# A minibinder against a CopG family transcriptional regulator

The binder covers a mostly helical surface on a CopG family transcriptional regulator from Actinomycetota. This surface includes a short alanine loop, a patch of acidic and hydrophobic side chains, and a long helix where alanine, leucine and tyrosine lie among charged residues.

Target sequence: MVRPTSLRLPDPVKDRLDRRAASGHEKPSSLAVRLIDEGLRMDDHPGVSFHDSAAHGRVACLAGGPDVAEVIDVLTGLDAQGEDRIVETATWFGIHPSRVRAAMGYYAAFRDEIDLQIHLRRREAAELRGRYEVEQALLE

Starting binder, 64 residues: MSQFKNLSREEKLAQIEILVYQYNYYKRQGDSEEFLQYILDLISELLELIGDPDVTKEVIKALR

Here is the predicted structure of the unmutated complex.
Amino acid sequence: MVRPTSLRLPDPVKDRLDRRAASGHEKPSSLAVRLIDEGLRMDDHPGVSFHDSAAHGRVACLAGGPDVAEVIDVLTGLDAQGEDRIVETATWFGIHPSRVRAAMGYYAAFRDEIDLQIHLRRREAAELRGRYEVEQALLE
Amino acid sequence: MSQFKNLSREEKLAQIEILVYQYNYYKRQGDSEEFLQYILDLISELLELIGDPDVTKEVIKALR
Repeated sequence: MVRPTSLRLPDPVKDRLDRRAASGHEKPSSLAVRLIDEGLRMDDHPGVSFHDSAAHGRVACLAGGPDVAEVIDVLTGLDAQGEDRIVETATWFGIHPSRVRAAMGYYAAFRDEIDLQIHLRRREAAELRGRYEVEQALLE
Repeated sequence: MSQFKNLSREEKLAQIEILVYQYNYYKRQGDSEEFLQYILDLISELLELIGDPDVTKEVIKALR
């Protein structure tokens, strides 16, 4: 269920919105809703941004860095605990530990979104592994 | 014959993105060098089909 809201956009803003919507093959109204939501999320989560993943569509990422789902996937897979877990994750990606904490904050707010992204990527990985194992078994 | 030959450029890029994630995922878990090389061979095949040095540079940065 959505509640309607009317917006009066200055001409330059409307022109930019229309050009981006056209290049992305989406309706201007849909793009506007997404940009507002993403903008509000970025205000709440400094250092988090969004990009169009070729494989997975629109996903949250660390600005100029890895996807939030990638960071959380590594973080949750480590044996280390506490601060060591954060430091090891940061080392894996070559980023400052404060950026790992930013991803953790986003995850805490949008757990279902990120869990789904991790799940799908892990299932894709398991499917590849299975194909590899079948191929290798044929060579024995 | 390349299993990726009939993919569009955008589809090839999507496959590379998926495979890069999978390489990094299994490498972190300490999987066999043989399996990691299998993934790298798939990535290399796609990069050769795309033939774009800028894409190759970005993929190399993302591995590991």

The binder's first helix runs from the target's A54 and A55 loop toward its D73 and W92, and also meets the long target helix around A125. The binder's second helix lies against target L128 and Y132.

Every structure and effect described here is computed, and none has been confirmed by experiment. Each design is made from the best design so far and compared with it, and only edits from an improved design are carried forward.

## The first helix and its neighbors

What does A14->I do in the binder's first helix? It is predicted to weaken binding, so alanine stays. Both side chains rest against target A54 and A55, and the contacts alone do not explain the loss. One possibility is that a bulky, branched isoleucine fits poorly where the helix approaches the loop.

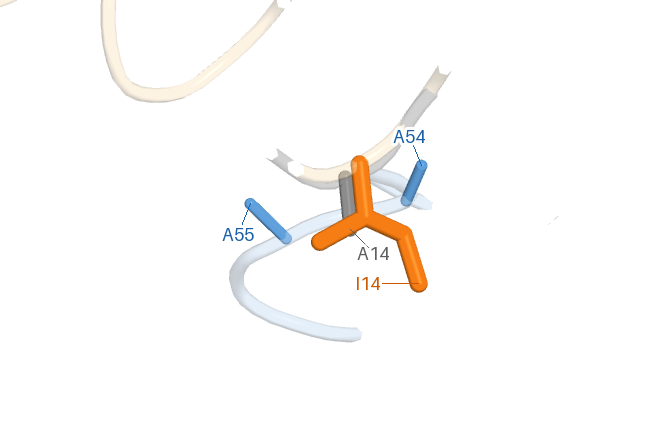
Binder edit A14->I beside target A54 and A55, with the old side chain gray, the new one orange and the target's residues blue. These views use one predicted model apiece and draw its polar contacts as dashes; only those that persist from model to model count as bonds in the text.

How does the binder fare with Y26->F in the first helix and E34->D in the second? Predicted affinity is about the same. Phenylalanine keeps the ring against target A125 but lacks tyrosine's hydroxyl, and the hydrogen bond to that residue's backbone disappears. Either acid at binder position 34 only grazes target Y132.

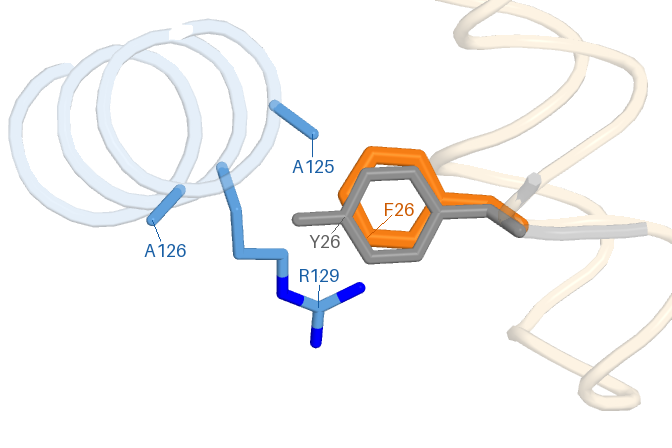
Binder edit Y26->F with target A125, A126 and R129.

Does L13->I, early in the binder's first helix, make a difference? It is computed to be roughly neutral. Leucine and its isomer both make only glancing contact with target A54, which suggests that the position of the branch matters little here.

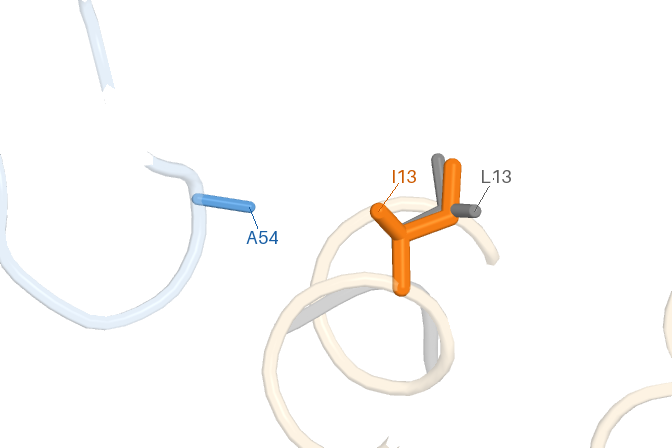
Binder edit L13->I near target A54.

What follows from L19->F in the binder's first helix together with V59->T in its third? The pair is predicted to strengthen binding, and both edits are carried forward. Leucine scarcely reaches target L128, whereas phenylalanine settles against it, plausibly burying more hydrophobic surface. Neither valine nor threonine at binder position 59 has a lasting target contact. The ring offers the more visible explanation, but neither edit is tested alone.

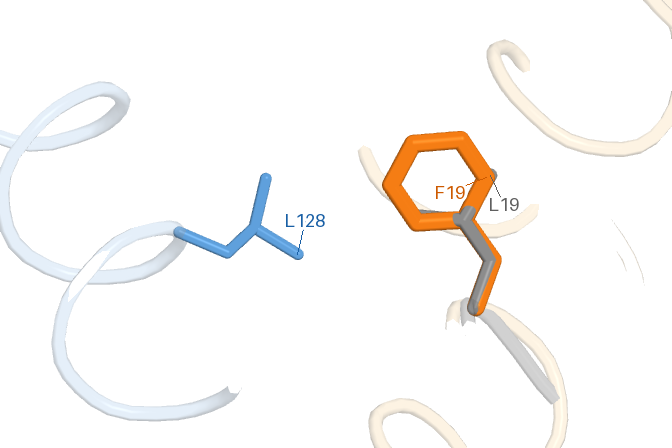
Binder edit L19->F beside target L128.

What if the binder's first helix now takes E17->V and F19->M? There is no clear predicted gain or loss, so E17 and F19 stay. Glutamate hydrogen-bonds to target S53 and the backbone of A54 and A55, while valine only leans on A55. Methionine has no steady hold on target L128, and binder A14 loses touch with target A54. The contacts do not explain why these losses cost so little, and the result cautions against crediting F19 alone for the earlier gain.

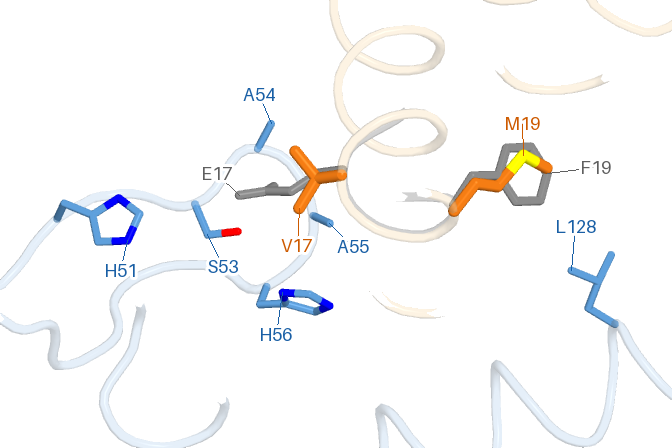
Binder edits E17->V and F19->M with target S53, A54, A55 and L128.

How do I18->Y and Y21->W play out in the middle of the binder's first helix? Predicted affinity hardly moves. Isoleucine touches target A55, and the new tyrosine also bonds to its backbone and reaches target H56 and E124. Tryptophan keeps contact with target R121 and adds E70 and R122, but gives up the hydrogen bond to target D73. Elsewhere, binder E17 gains contact with target A54, and binder F35 leaves target L128. These changes may offset one another.

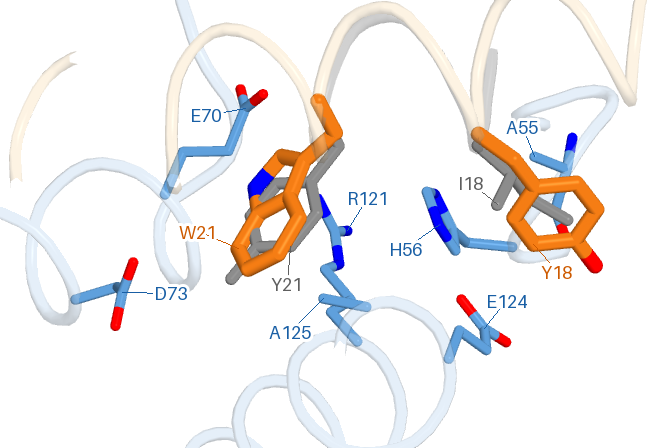
Binder edits I18->Y and Y21->W with target A55, H56, E70, D73, R121 and E124.

## Along the target's long helix

What happens with F35->M and Y38->V in the binder's second helix? The result is a large predicted loss, and both edits are dropped. Beforehand, binder F35 lies against target L128, R129 and Y132, while binder Y38 meets target L128 and Y132 and hydrogen-bonds to E135. The edited binder cannot be placed reliably on the target, so there are no new contacts to compare. Removing both rings at once may strip away too much packing, but neither edit can be blamed individually.

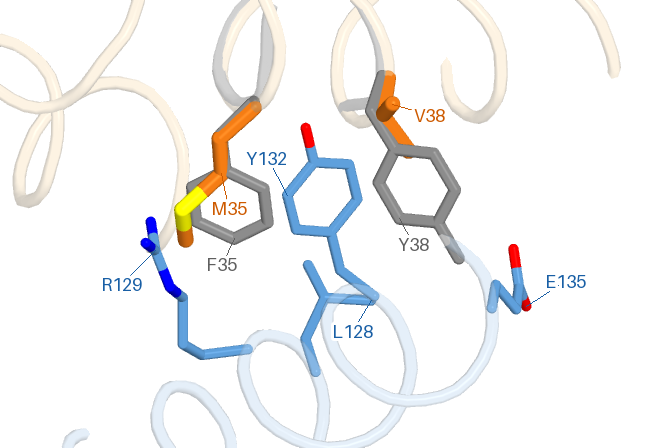
Binder edits F35->M and Y38->V, laid onto the earlier design's pose, with target L128, R129, Y132 and E135.

What is the effect of Q22->A in the binder's first helix? It is predicted to stabilize the complex and joins the best design so far. Glutamine hydrogen-bonds to the backbone of target E124 and touches A125 and L128, whereas alanine keeps only the A125 contact. Binder E17, I18 and Y21 gain packing against target A54, E124 and D73, respectively. Meanwhile, binder Y25 loses its packing against target R122 and A125, as does binder F35 against target L128. The smaller side chain may let the helix seat better, outweighing the lost hydrogen bond.

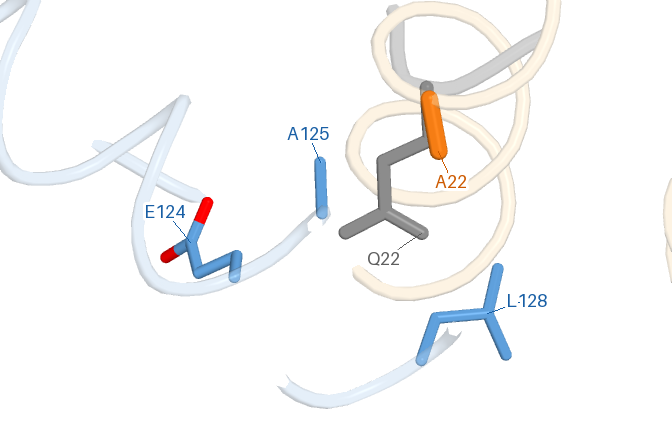
Binder edit Q22->A with target E124, A125 and L128.

Does E34->V matter near the start of the binder's second helix? Predicted binding is essentially unchanged. Glutamate and valine both just brush target Y132, so the hydrophobic replacement probably finds little surface to bury.

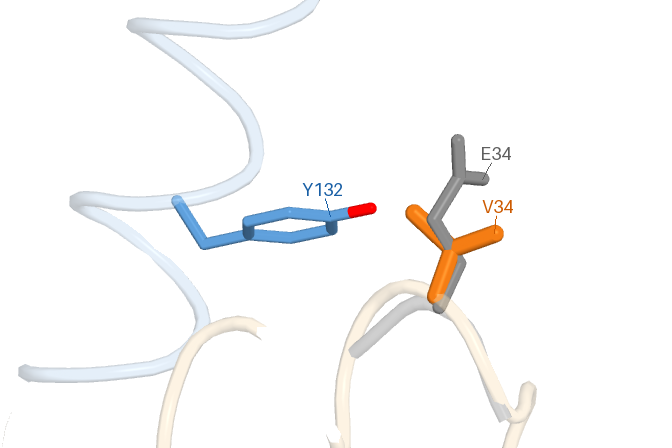
Binder edit E34->V near target Y132.

## The second helix and the rim of the interface

What about E34->D combined with R64->Q at the binder's C terminus? The pair is computed to be about neutral. Binder position 34 still skims target Y132. Arginine lies against target W92 and F93, while the shorter glutamine retains only W92. Binder Y25 regains target R122 and binder Y26 bonds to the backbone of target A126, which may compensate.

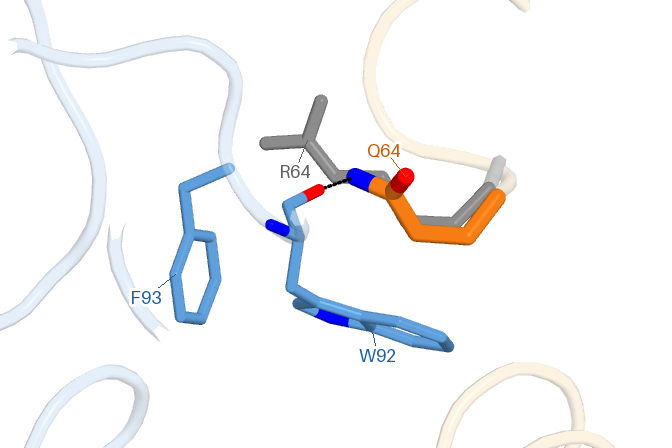
Binder edit R64->Q with target W92 and F93.

How does the binder respond to F35->I alone? Predicted affinity holds about level. Isoleucine contacts target R129 and Y132 just as phenylalanine does, suggesting that an aliphatic side chain can serve here, at least with binder Y38 present. The bond from binder Y26 to the target A126 backbone appears in this design too.

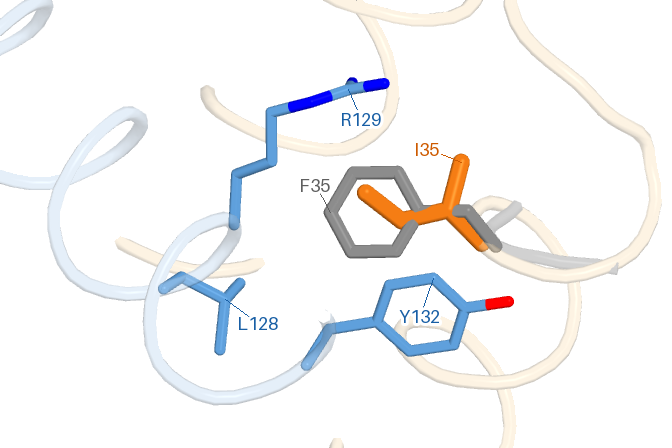
Binder edit F35->I with target L128, R129 and Y132.

What comes of pairing binder edits L13->H and E34->K? The predicted stability of the complex is much the same. Histidine, like leucine, hardly meets target A54. Lysine reverses the charge and trades a faint contact with target Y132 for a hydrogen bond to target Q136, while binder Y26 bonds to the target A126 backbone. Bonds at the rim may add little because water competes for the same groups.

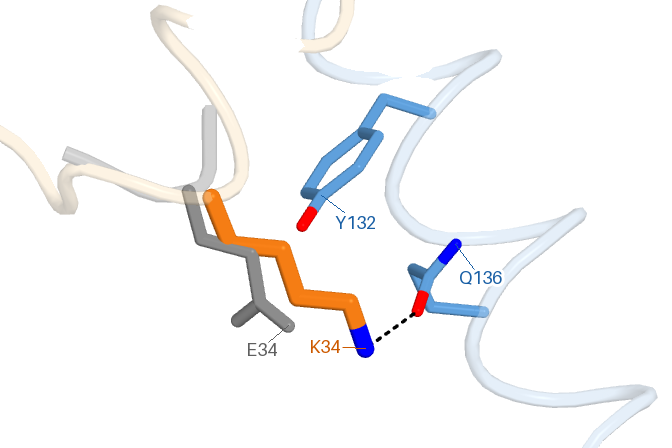
Binder edit E34->K with target Y132 and Q136.

Do S32->T in a binder loop and E48->D in the second helix alter the picture? They leave predicted binding about where it is. Both edits preserve the side chain's general chemistry, and neither position holds a consistent target contact before or after.

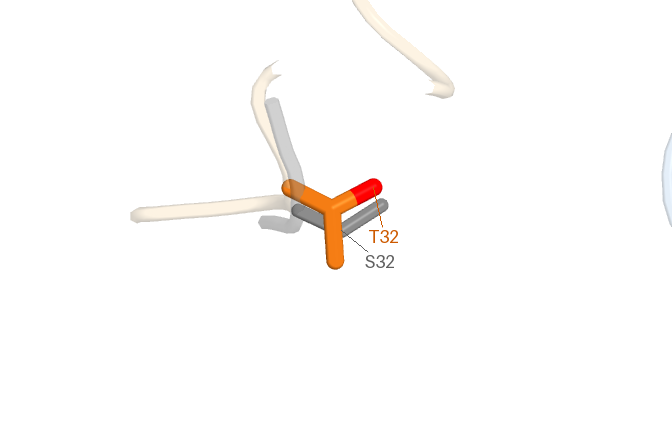
Binder edit S32->T, with no target residue close enough to be drawn.

What does F35->V do in the binder's second helix? It is computed to be neither favorable nor unfavorable. Even the small valine keeps phenylalanine's contacts with target R129 and Y132, and binder Y26 adds the bond to the target A126 backbone. A modest hydrophobic group appears sufficient in this setting.

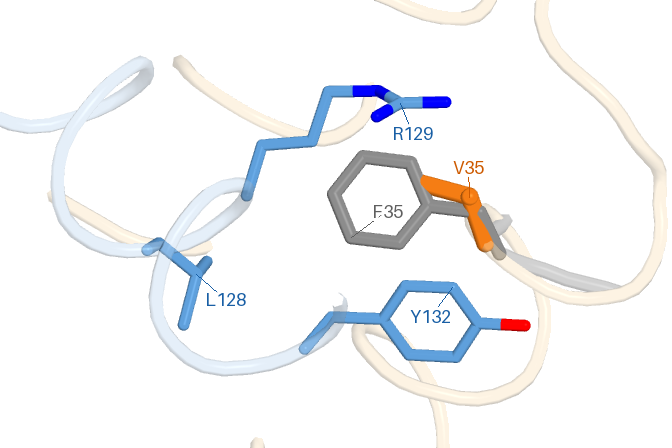
Binder edit F35->V with target L128, R129 and Y132.

What if binder edits E10->D and E34->D shorten an acid on each of the first two helices? Predicted affinity shows no real change. Old and new side chains alike lie at the fringe, position 10 by target A54 and position 34 by target Y132. Binder Y25 picks up contact with target R122, without evident benefit.

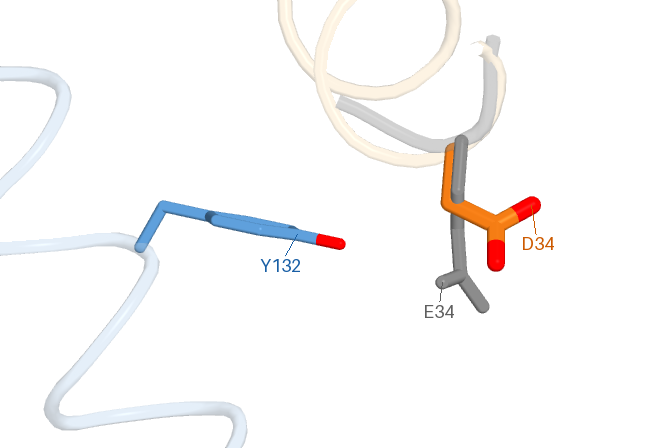
Binder edit E34->D near target Y132.

How does Y38->A fare in the binder's second helix? It has little predicted effect on binding. Tyrosine hydrogen-bonds to target R131 and E135 and rests against Y132 and E135, while alanine retains only Y132. Binder Q3 also loses its bond to target R131. The contacts do not explain this tolerance, which shows that a well-connected residue can be dispensable in a prediction.

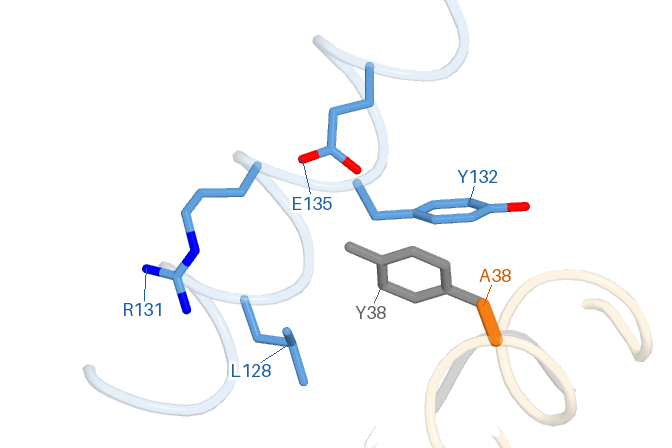
Binder edit Y38->A with target L128, R131, Y132 and E135.

## Around the target's charged side chains

What is the outcome of Y25->H, late in the binder's first helix? It is computed to be close to neutral. In the best design so far, tyrosine only grazes target D73 and R122. Histidine is similarly loose beside target D73 and A125, so there is probably little interaction to lose.

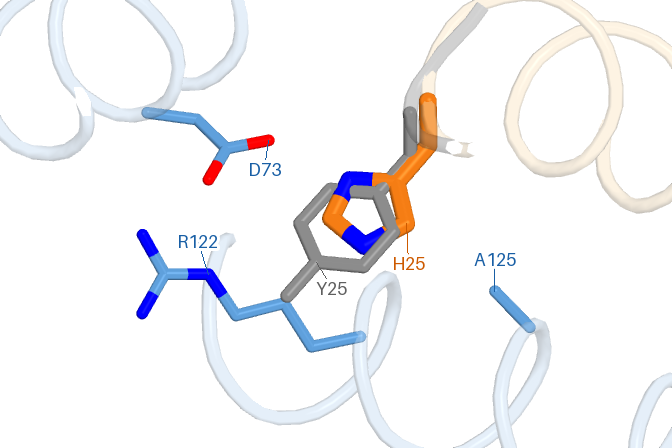
Binder edit Y25->H with target D73, R122 and A125.

Does D31->E, in the loop between the binder's first two helices, change anything? Predicted affinity stays about the same. Both acids form a salt bridge with target R129, suggesting that the loop and the flexible arginine can absorb the extra length. Binder Y26 also gains the bond to the target A126 backbone.

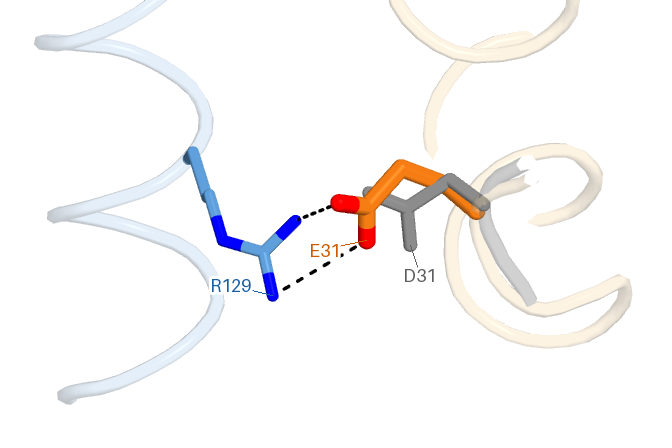
Binder edit D31->E beside target R129.

What does I18->R bring to the binder's first helix? It gives no appreciable predicted gain or loss. Arginine preserves isoleucine's contacts with target A55 and E124 and adds a salt bridge to E124, while binder Y26 bonds to the target A126 backbone. The cost of drawing charged groups out of water may cancel their attraction.

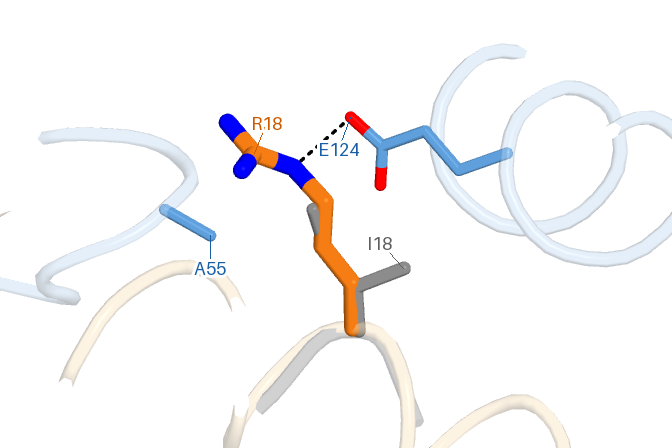
Binder edit I18->R with target A55 and E124.

## The whole interface

The best design overall carries L19->F, Q22->A and V59->T. It shows a large predicted gain over the starting binder, and its interface is modelled with confidence.

Final sequence: MSQFKNLSREEKLAQIEIFVYAYNYYKRQGDSEEFLQYILDLISELLELIGDPDVTKETIKALR

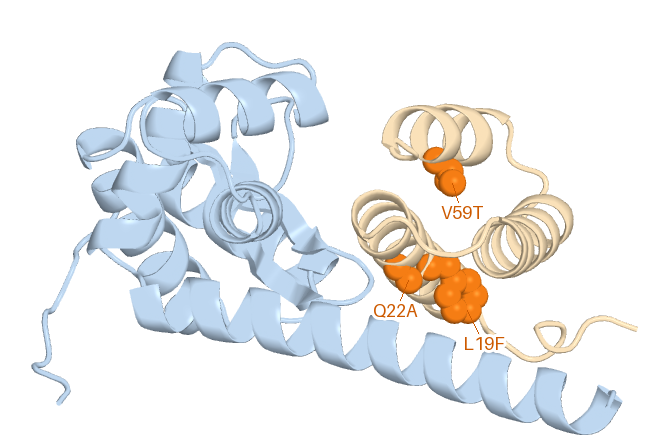
The final complex, with the target pale blue, the binder pale orange and the side chains that differ from the start as orange spheres.

The predictions favor small side chains where the binder's first helix meets the target's alanines: binder A14 against target A54 and A55, and binder A22 against target A125. Larger side chains surround them. Binder F19 and I39 cover target L128 with hydrophobic groups, although the predicted gain with F19 is seen only alongside T59. Binder position 18 accepts varied side chains that reach target A55 and E124.

Polar contacts extend the modelled interface. Binder E17 bonds to target S53 and the adjoining loop, binder Y21 and R28 engage target D73, and either acid at binder position 31 pairs with target R129. Binder Y26 sets a ring against target A125, and binder R28 and R64 lie against target W92. Designs that add hydrogen bonds or a salt bridge at binder positions 18, 26 or 34 bring no clear predicted gain.

On the second helix, the predictions favor hydrophobic cover for target Y132 from binder positions 35 and 38. Either ring can be replaced singly in the designs containing A22, so neither appears essential there. The choices to avoid are methionine at binder position 35 together with valine at 38, isoleucine at 14, and glutamine in place of alanine at 22.